User: The target is an AMMECR1 domain-containing protein from Strongyloidea.

Target sequence: MTGGAASVDMAVFCFDVIAAAVNNHSDPPVPPSIPNDKFPLFVTWKKGSHRRLRGCIGTFSQLHLHTGLRDYAITSAFHDSRFDPVRKEEIPHLHCGVSLLIKFESAHDYMDWTIGMHGIRIHFMDGSIRRDAVYLPEVAYEQGWDHLETINNLIEKGGYRGRIDEGFRLSLQVTRFQSSKVMISYDEYMRYKRALK

Starting nanobody, numbered sequentially along the chain: DVQLVESGGGLVQPGGSLRLSCAASGDTFSIYLMGWYRQAPGKQRELVATILNNGRTRYADSVKGRFTISRDNAKNTVYLQMNSLRPEDTAVYYCNALAAISYAYTLSYWGQGTLVTVSS

Backbone model:
């Protein structure tokens, strides 16, 4: 399997998708440079010179890139209910981000990951109820947490309200992963499109 | 993961009423917003109504005054009360939930949908 790296082509394609949608044009073809491998992914739209969040929806499900990028470019632009649908007039002010989640590995325990590099997902039993929770790679670093603080907060995020002791932490099923990201502006997108013509 | 199961769809005459339910199960603790979208054949999916876990609601203009969204947080269930139904309301109605995993990054979960047909 080649790549797990997000590429400029993917963000360019996401721009093509929403530009076609707002103009009622047919769906653009997927560039051949984008492999159709499966990844969990997020598509992010930001707006203006300060890059304020405009929409960001994704999934931890493994999706084929061709359908996944198309669907989540649309979902993040038009179906993120935190925001009104992106308008045609806004598109020249947008930035597109693509995040692919890669390198999923079982961790030996809650300490077996690198702050700033790895996100973590935990699975555990709360009585008879299966629970899970996840932090993306940037979370522990941005919060200034160590491993212990991170795992305790993640257990609570997963809905656990009981006692958290070392035995419980060692019982967790822990998965670590990384993210590959790209972000382009509309100006960069247009330069790319002009270079192709 | 979160699973969403819709119910309550069916056939109803114009002017009638119907109540949709959506039960969420699984990792529901990070869900902060639930809502309803609909998709008529050959049309784009469109927002109908949303509700935050604090009870704040939003509605599409086309349904304001006719539809009411409500939520039972203890049951992780949202409801859509649809009154004064019109043939234009005919669609598959999908439950949606948003779960935050960081400031910007959100997971979006969808149910399988429930059909509402408004026809005489």

None of these binders has been made or assayed, so all structures and outcomes are predictions. What does R58F/L107E do?

Reply: It is predicted to destabilize the complex greatly, and no reliable binding pose emerges. In the starting binder, Arg58 forms a salt bridge with target Asp84, and Leu107 in CDR3 rests against target Phe42, Thr59 and Phe60. Removing the salt bridge or putting a charge beside those rings could each be costly.

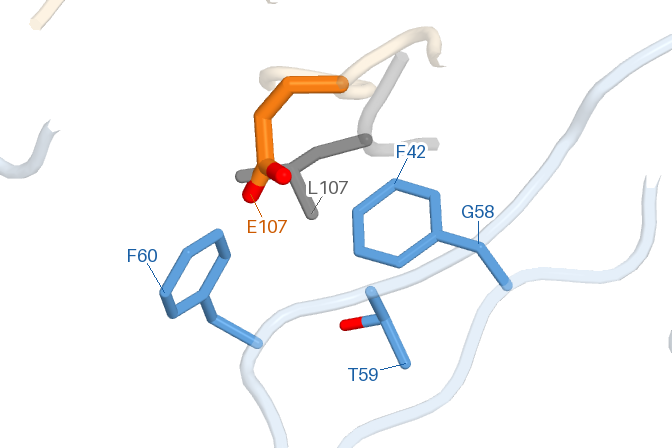
L107E beside target Phe42, Thr59 and Phe60, with the old side chain gray, the new one orange and target residues blue. The close-ups each come from a single predicted structure, whose polar contacts are dashed; the text follows the consensus of the predictions, so the two can differ.

User: What about I101L/A104E/S108A?

Reply: This variant is predicted to bind more tightly and becomes the best design so far. Binder Glu104 keeps alanine's contacts with target Leu53 and Arg82, reaches Cys56 and adds a salt bridge to Lys46. Leu101 gives up target Phe60 and Val134 but gains a backbone hydrogen bond to Lys157. Ala108 trades target Ile57 for Tyr72 and pairs its backbone with Gly58. Any of the three may contribute.

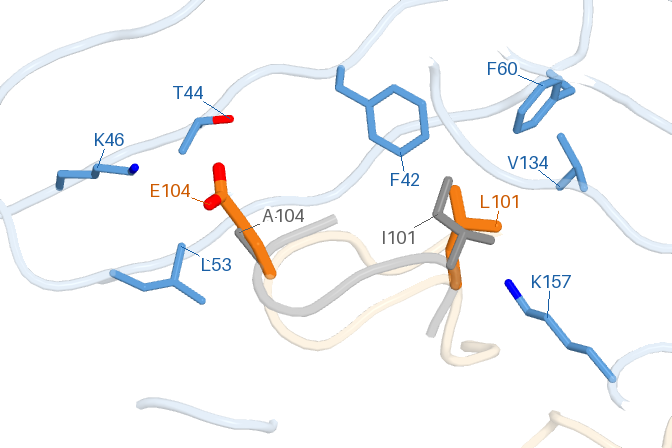
I101L and A104E with target Phe42, Lys46, Leu53 and Lys157.

User: How does L33A/A100L/Y103E fare on that background?

Reply: It is far inferior by the score and cannot be placed reliably on the target. Beforehand, binder Leu33 only grazes target Ser81, Ala100 has no lasting partner, and Tyr103 bonds to target Arg82 through its backbone. These sparse contacts do not explain the loss.

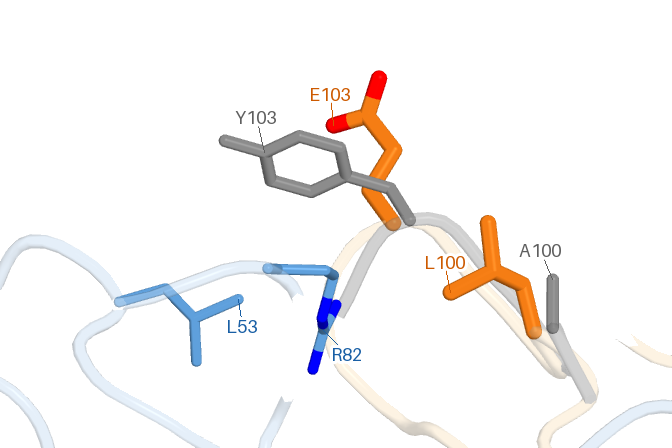
Y103E and A100L with target Leu53 and Arg82.

User: And Y32L/R58H/Y105W?

Reply: The combination is predicted to be highly damaging, leaving the binding mode uncertain. Binder Tyr32 and Arg58 make little contact in the best design so far, whereas Tyr105 nestles against target Phe42, Cys56 and Leu136. Tryptophan may be too bulky there, though its effect is not isolated.

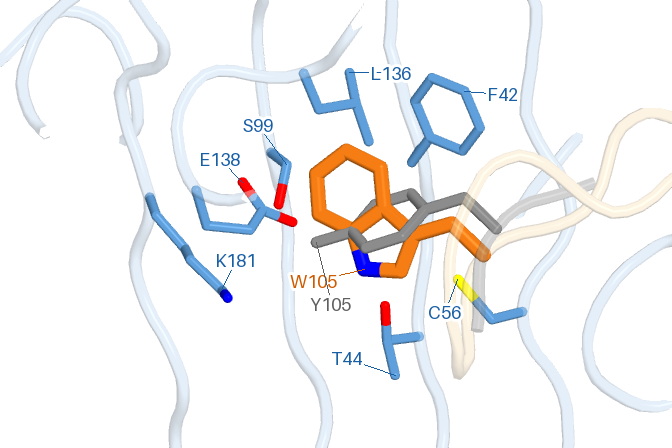
Y105W among target Phe42, Cys56 and Leu136.

User: What happens with L98V/L101Y/Y103I?

Reply: The variant is predicted to bind far more weakly, with no dependable pose. Binder Leu98 lies against target Ile57, and Leu101 against target Phe42 and Leu136. A shorter valine and a larger tyrosine could both upset this hydrophobic fit.

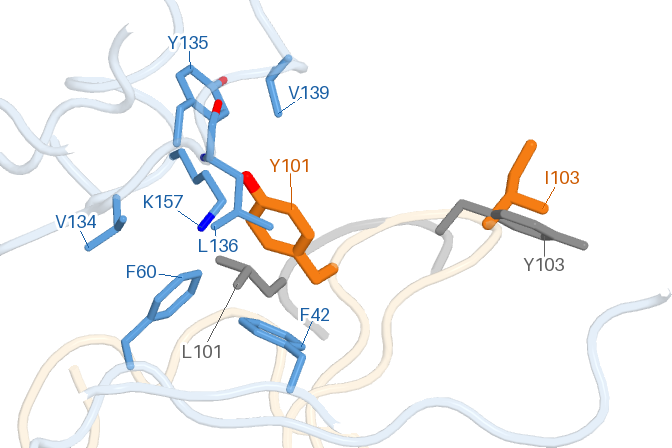
L101Y and Y103I with target Phe42, Phe60, Leu136 and Lys157.

User: What does E104A/Y105E/A108T do?

Reply: It is predicted to be strongly deleterious, and its contacts cannot be assigned. Ala104 cannot keep the salt bridge to target Lys46, Glu105 brings charge to a hydrophobic patch, and the branched Thr108 might crowd target Tyr72.

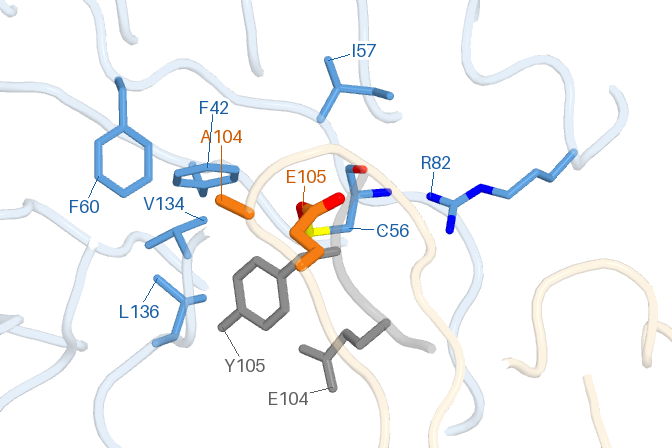
Y105E and E104A with target Phe42, Cys56, Arg82 and Leu136.

User: How about Y105R/T106H/L107Y?

Reply: This is predicted to destabilize the complex severely, with no trustworthy arrangement. Binder Thr106 normally pairs its backbone with target Cys56 and Gly58, while Tyr105 and Leu107 both touch target Phe42. Adding a charge and two larger rings probably disturbs that closely fitted stretch.

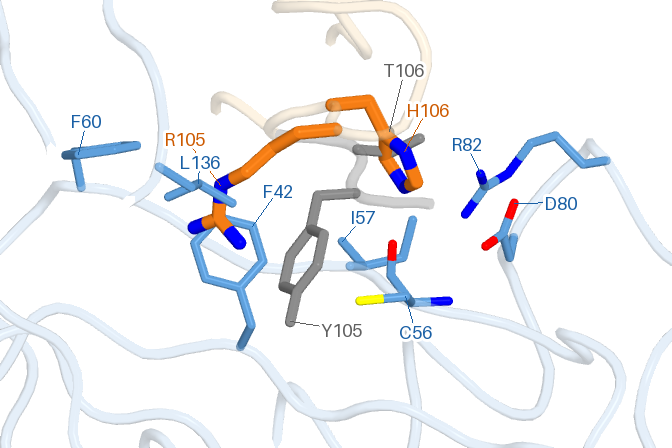
T106H and Y105R, laid onto the earlier design's pose, with target Phe42, Cys56, Ile57 and Arg82.

User: And L33A/S102T/Y103E?

Reply: Far superior by the score, it becomes the best design so far. Ala33 still skims target Ser81, Thr102 brushes target Leu136, and Glu103 retains the backbone bond to target Arg82, against which binder Tyr32 now settles. Glutamate may suit the nearby positive charge, but these small changes hardly explain so large a gain. L33A/Y103E also appears in the poor variant with A100L, so the accompanying mutation matters.

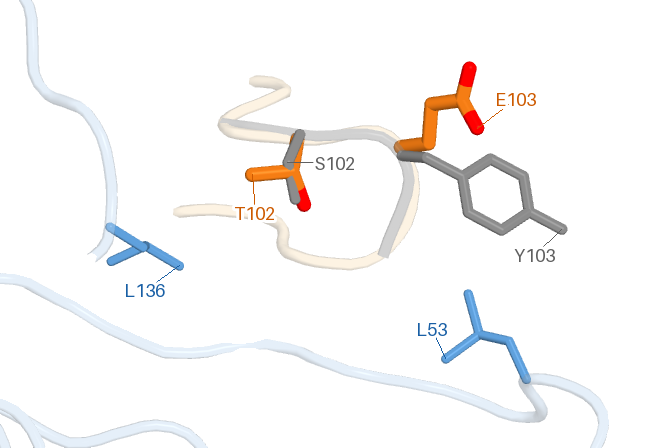
Y103E and S102T with target Leu53 and Leu136.

User: What follows from E104A/A108S?

Reply: Restoring these two starting residues is predicted to be very damaging, and the pose becomes uncertain. Glu104's salt bridge to target Lys46 is no longer possible, and a polar serine replaces the alanine against target Tyr72. At least one of the two earlier mutations appears important.

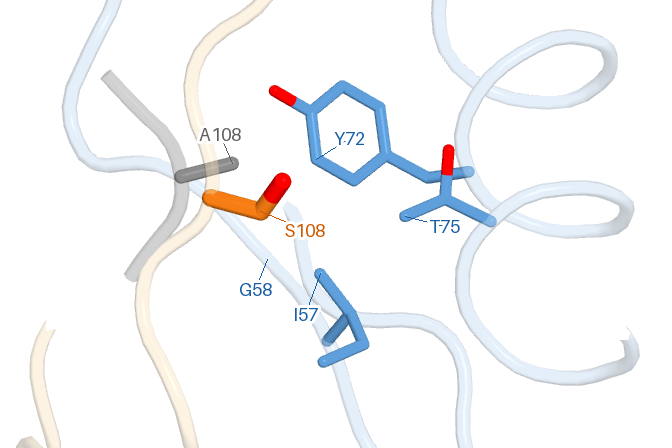
A108S near target Ile57, Gly58, Tyr72 and Thr75.

User: What about L52G/T106N?

Reply: It is predicted to bind much more weakly. Gly52 loses a faint contact with target Ser81. Asn106 preserves the backbone pairing and touches target Ile57 and Arg82, but the binder shifts, losing Tyr32's contact with target Arg82 and Asp1's backbone bond to target Asp132. New contacts elsewhere apparently do not compensate.

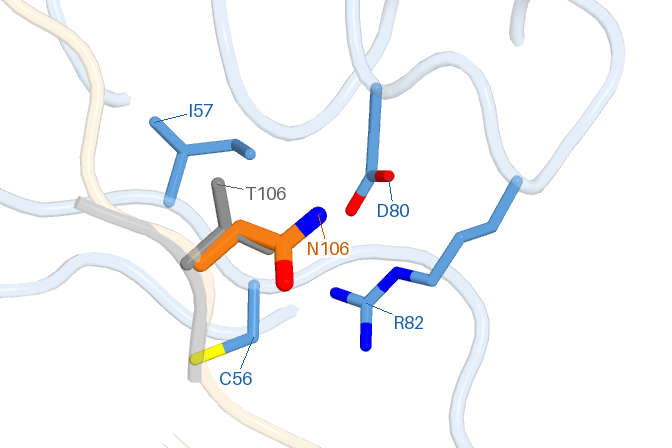
T106N with target Cys56, Ile57, Asp80 and Arg82.

User: How does F29Y/E104P/L107I compare?

Reply: By the score, it is far inferior. Pro104 keeps contact with target Leu53 and Arg82 but loses the Lys46 salt bridge. Ile107 holds both target phenylalanines but no longer reaches Thr59, and binder Tyr29 makes only glancing contacts. The result again fits a role for the charge at 104, without proving it.

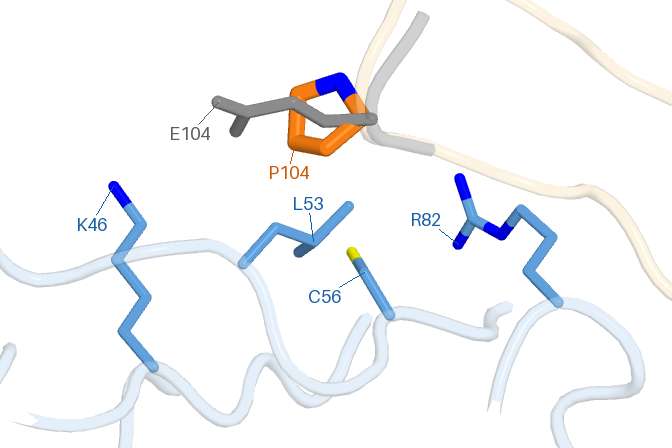
E104P with target Lys46, Leu53, Cys56 and Arg82.

User: And Y105F/T106S/L107D?

Reply: These mutations are predicted to be highly deleterious, yielding no credible pose. Aspartate in place of Leu107, beside target Phe42 and Phe60, is a likely culprit. The binder also loses Tyr105's hydroxyl and a methyl group from Thr106, which lies against target Ile57.

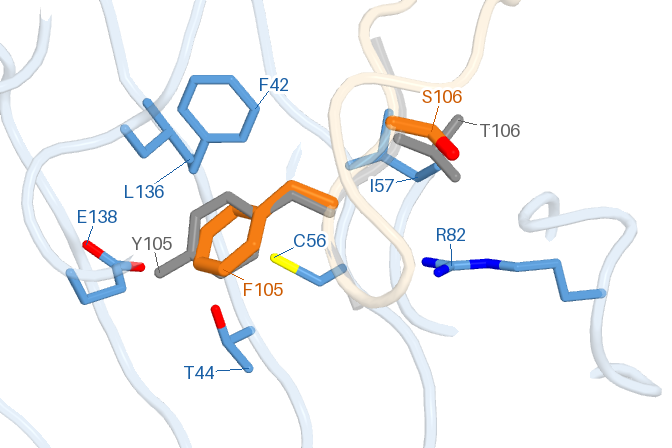
Y105F and T106S with target Phe42, Cys56, Ile57 and Leu136.

User: What does F29S/A100L do?

Reply: The pair is predicted to stabilize the complex and is carried forward. Binder position 29 has no persistent contact before or after, while Leu100 reaches target Arg82, which alanine does not. Packing against arginine's aliphatic stem may explain the gain, although F29S could contribute. A100L's earlier appearance in a poor variant evidently does not rule it out.

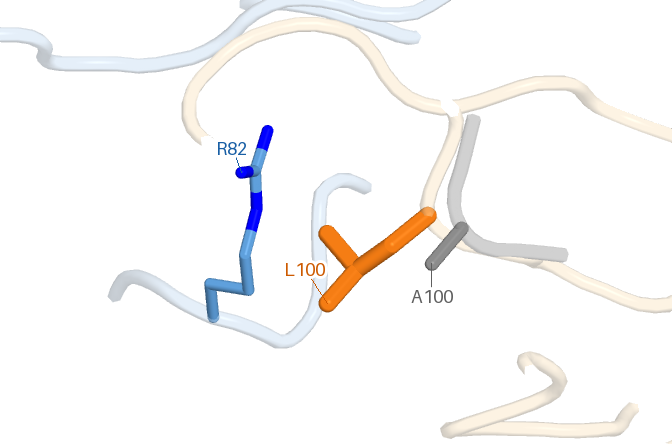
A100L beside target Arg82.

User: How about L52W/T102Q/L107P?

Reply: The variant is predicted to bind far more weakly than the best design so far and has no well-defined pose. Proline removes the leucine that covers target Phe42, Thr59 and Phe60, and may distort the neighboring backbone pairing. Tryptophan could also crowd target Ser81, where binder Leu52 sits.

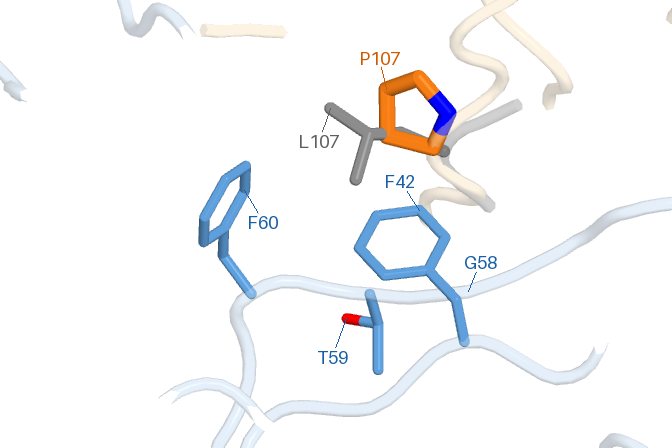
L107P, laid onto the earlier design's pose, with target Phe42, Gly58, Thr59 and Phe60.

User: What happens with L101P/L107A/A108P?

Reply: It is predicted to destabilize the complex sharply, leaving the interface unresolved. Both binder leucines that meet target Phe42 and Phe60 are gone. Pro108 also lacks an amide hydrogen, which may break the backbone bond to target Gly58.

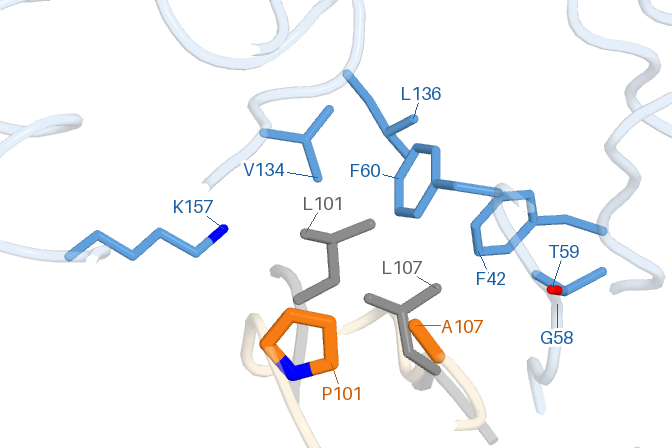
L101P and L107A with target Phe42, Thr59, Phe60 and Leu136.

User: And L52Y/L100D/T106M?

Reply: This set is predicted to be very damaging. Tyr52 gains a hydrogen bond to target Ser81, and Met106 keeps the backbone pairing, but methionine loses threonine's hydrogen bond to target Arg82. Asp100 fails to hold that arginine despite its opposite charge, and binder contacts with target His79, Asp80 and Pro85 disappear. A looser grip on this region may account for the result.

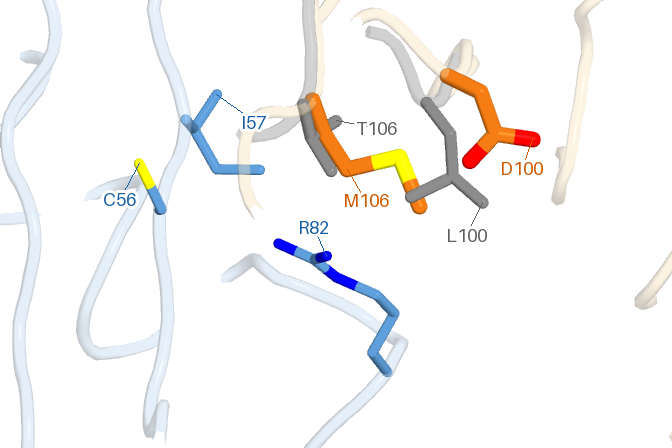
T106M and L100D with target Cys56, Ile57 and Arg82.

User: What about L100F/L101N/Y105E?

Reply: It comes out far inferior by the score. Phe100 scarcely reaches target Arg82, and Asn101 loses target Phe42 and Phe60. Glu105 loses target Leu136 and sits near target Glu138, so charge repulsion probably compounds the reduced hydrophobic contact.

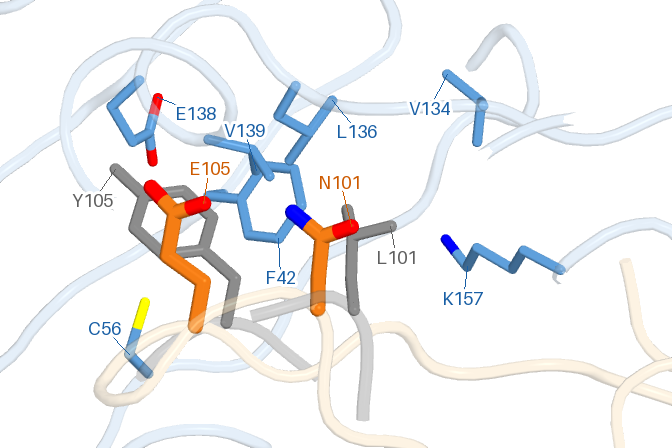
Y105E and L101N with target Phe42, Cys56, Leu136 and Glu138.

User: Which design is best overall, and what does this target want from a binder?

Reply: The best carries F29S/L33A/A100L/I101L/S102T/Y103E/A104E/S108A. It is far superior to the start by the score, and its interface is modelled with confidence.

Final sequence: DVQLVESGGGLVQPGGSLRLSCAASGDTSSIYAMGWYRQAPGKQRELVATILNNGRTRYADSVKGRFTISRDNAKNTVYLQMNSLRPEDTAVYYCNALALLTEEYTLAYWGQGTLVTVSS

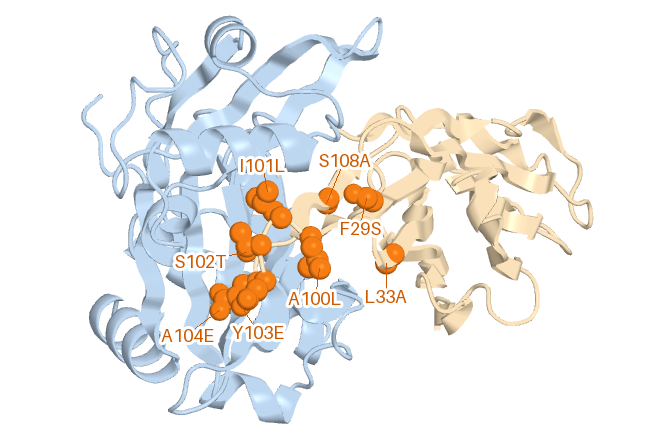
The whole final complex, with the target pale blue, the binder pale orange and side chains that differ from the start as orange spheres.

The predictions favor an interface carried by CDR3. Leucines at 101 and 107 and tyrosine at 105 cover the target's hydrophobic patch around Phe42, Phe60 and Leu136. Compact Thr106 and Ala108 pair their backbones with the target's Cys56 to Gly58 strand. Glutamate at 104 meets target Lys46, while Leu100, Thr106 and the backbones of 103 and 104 engage target Arg82. Framework residues add salt bridges, from Asp1 to target Arg121 and from Arg45 to target Asp71.

They disfavor charges at 105 or 107, prolines in the contacting stretch, bulkier residues at 101 or 105 to 108, and loss of the acid at 104. Because every variant combines mutations, these preferences for individual positions remain inferences.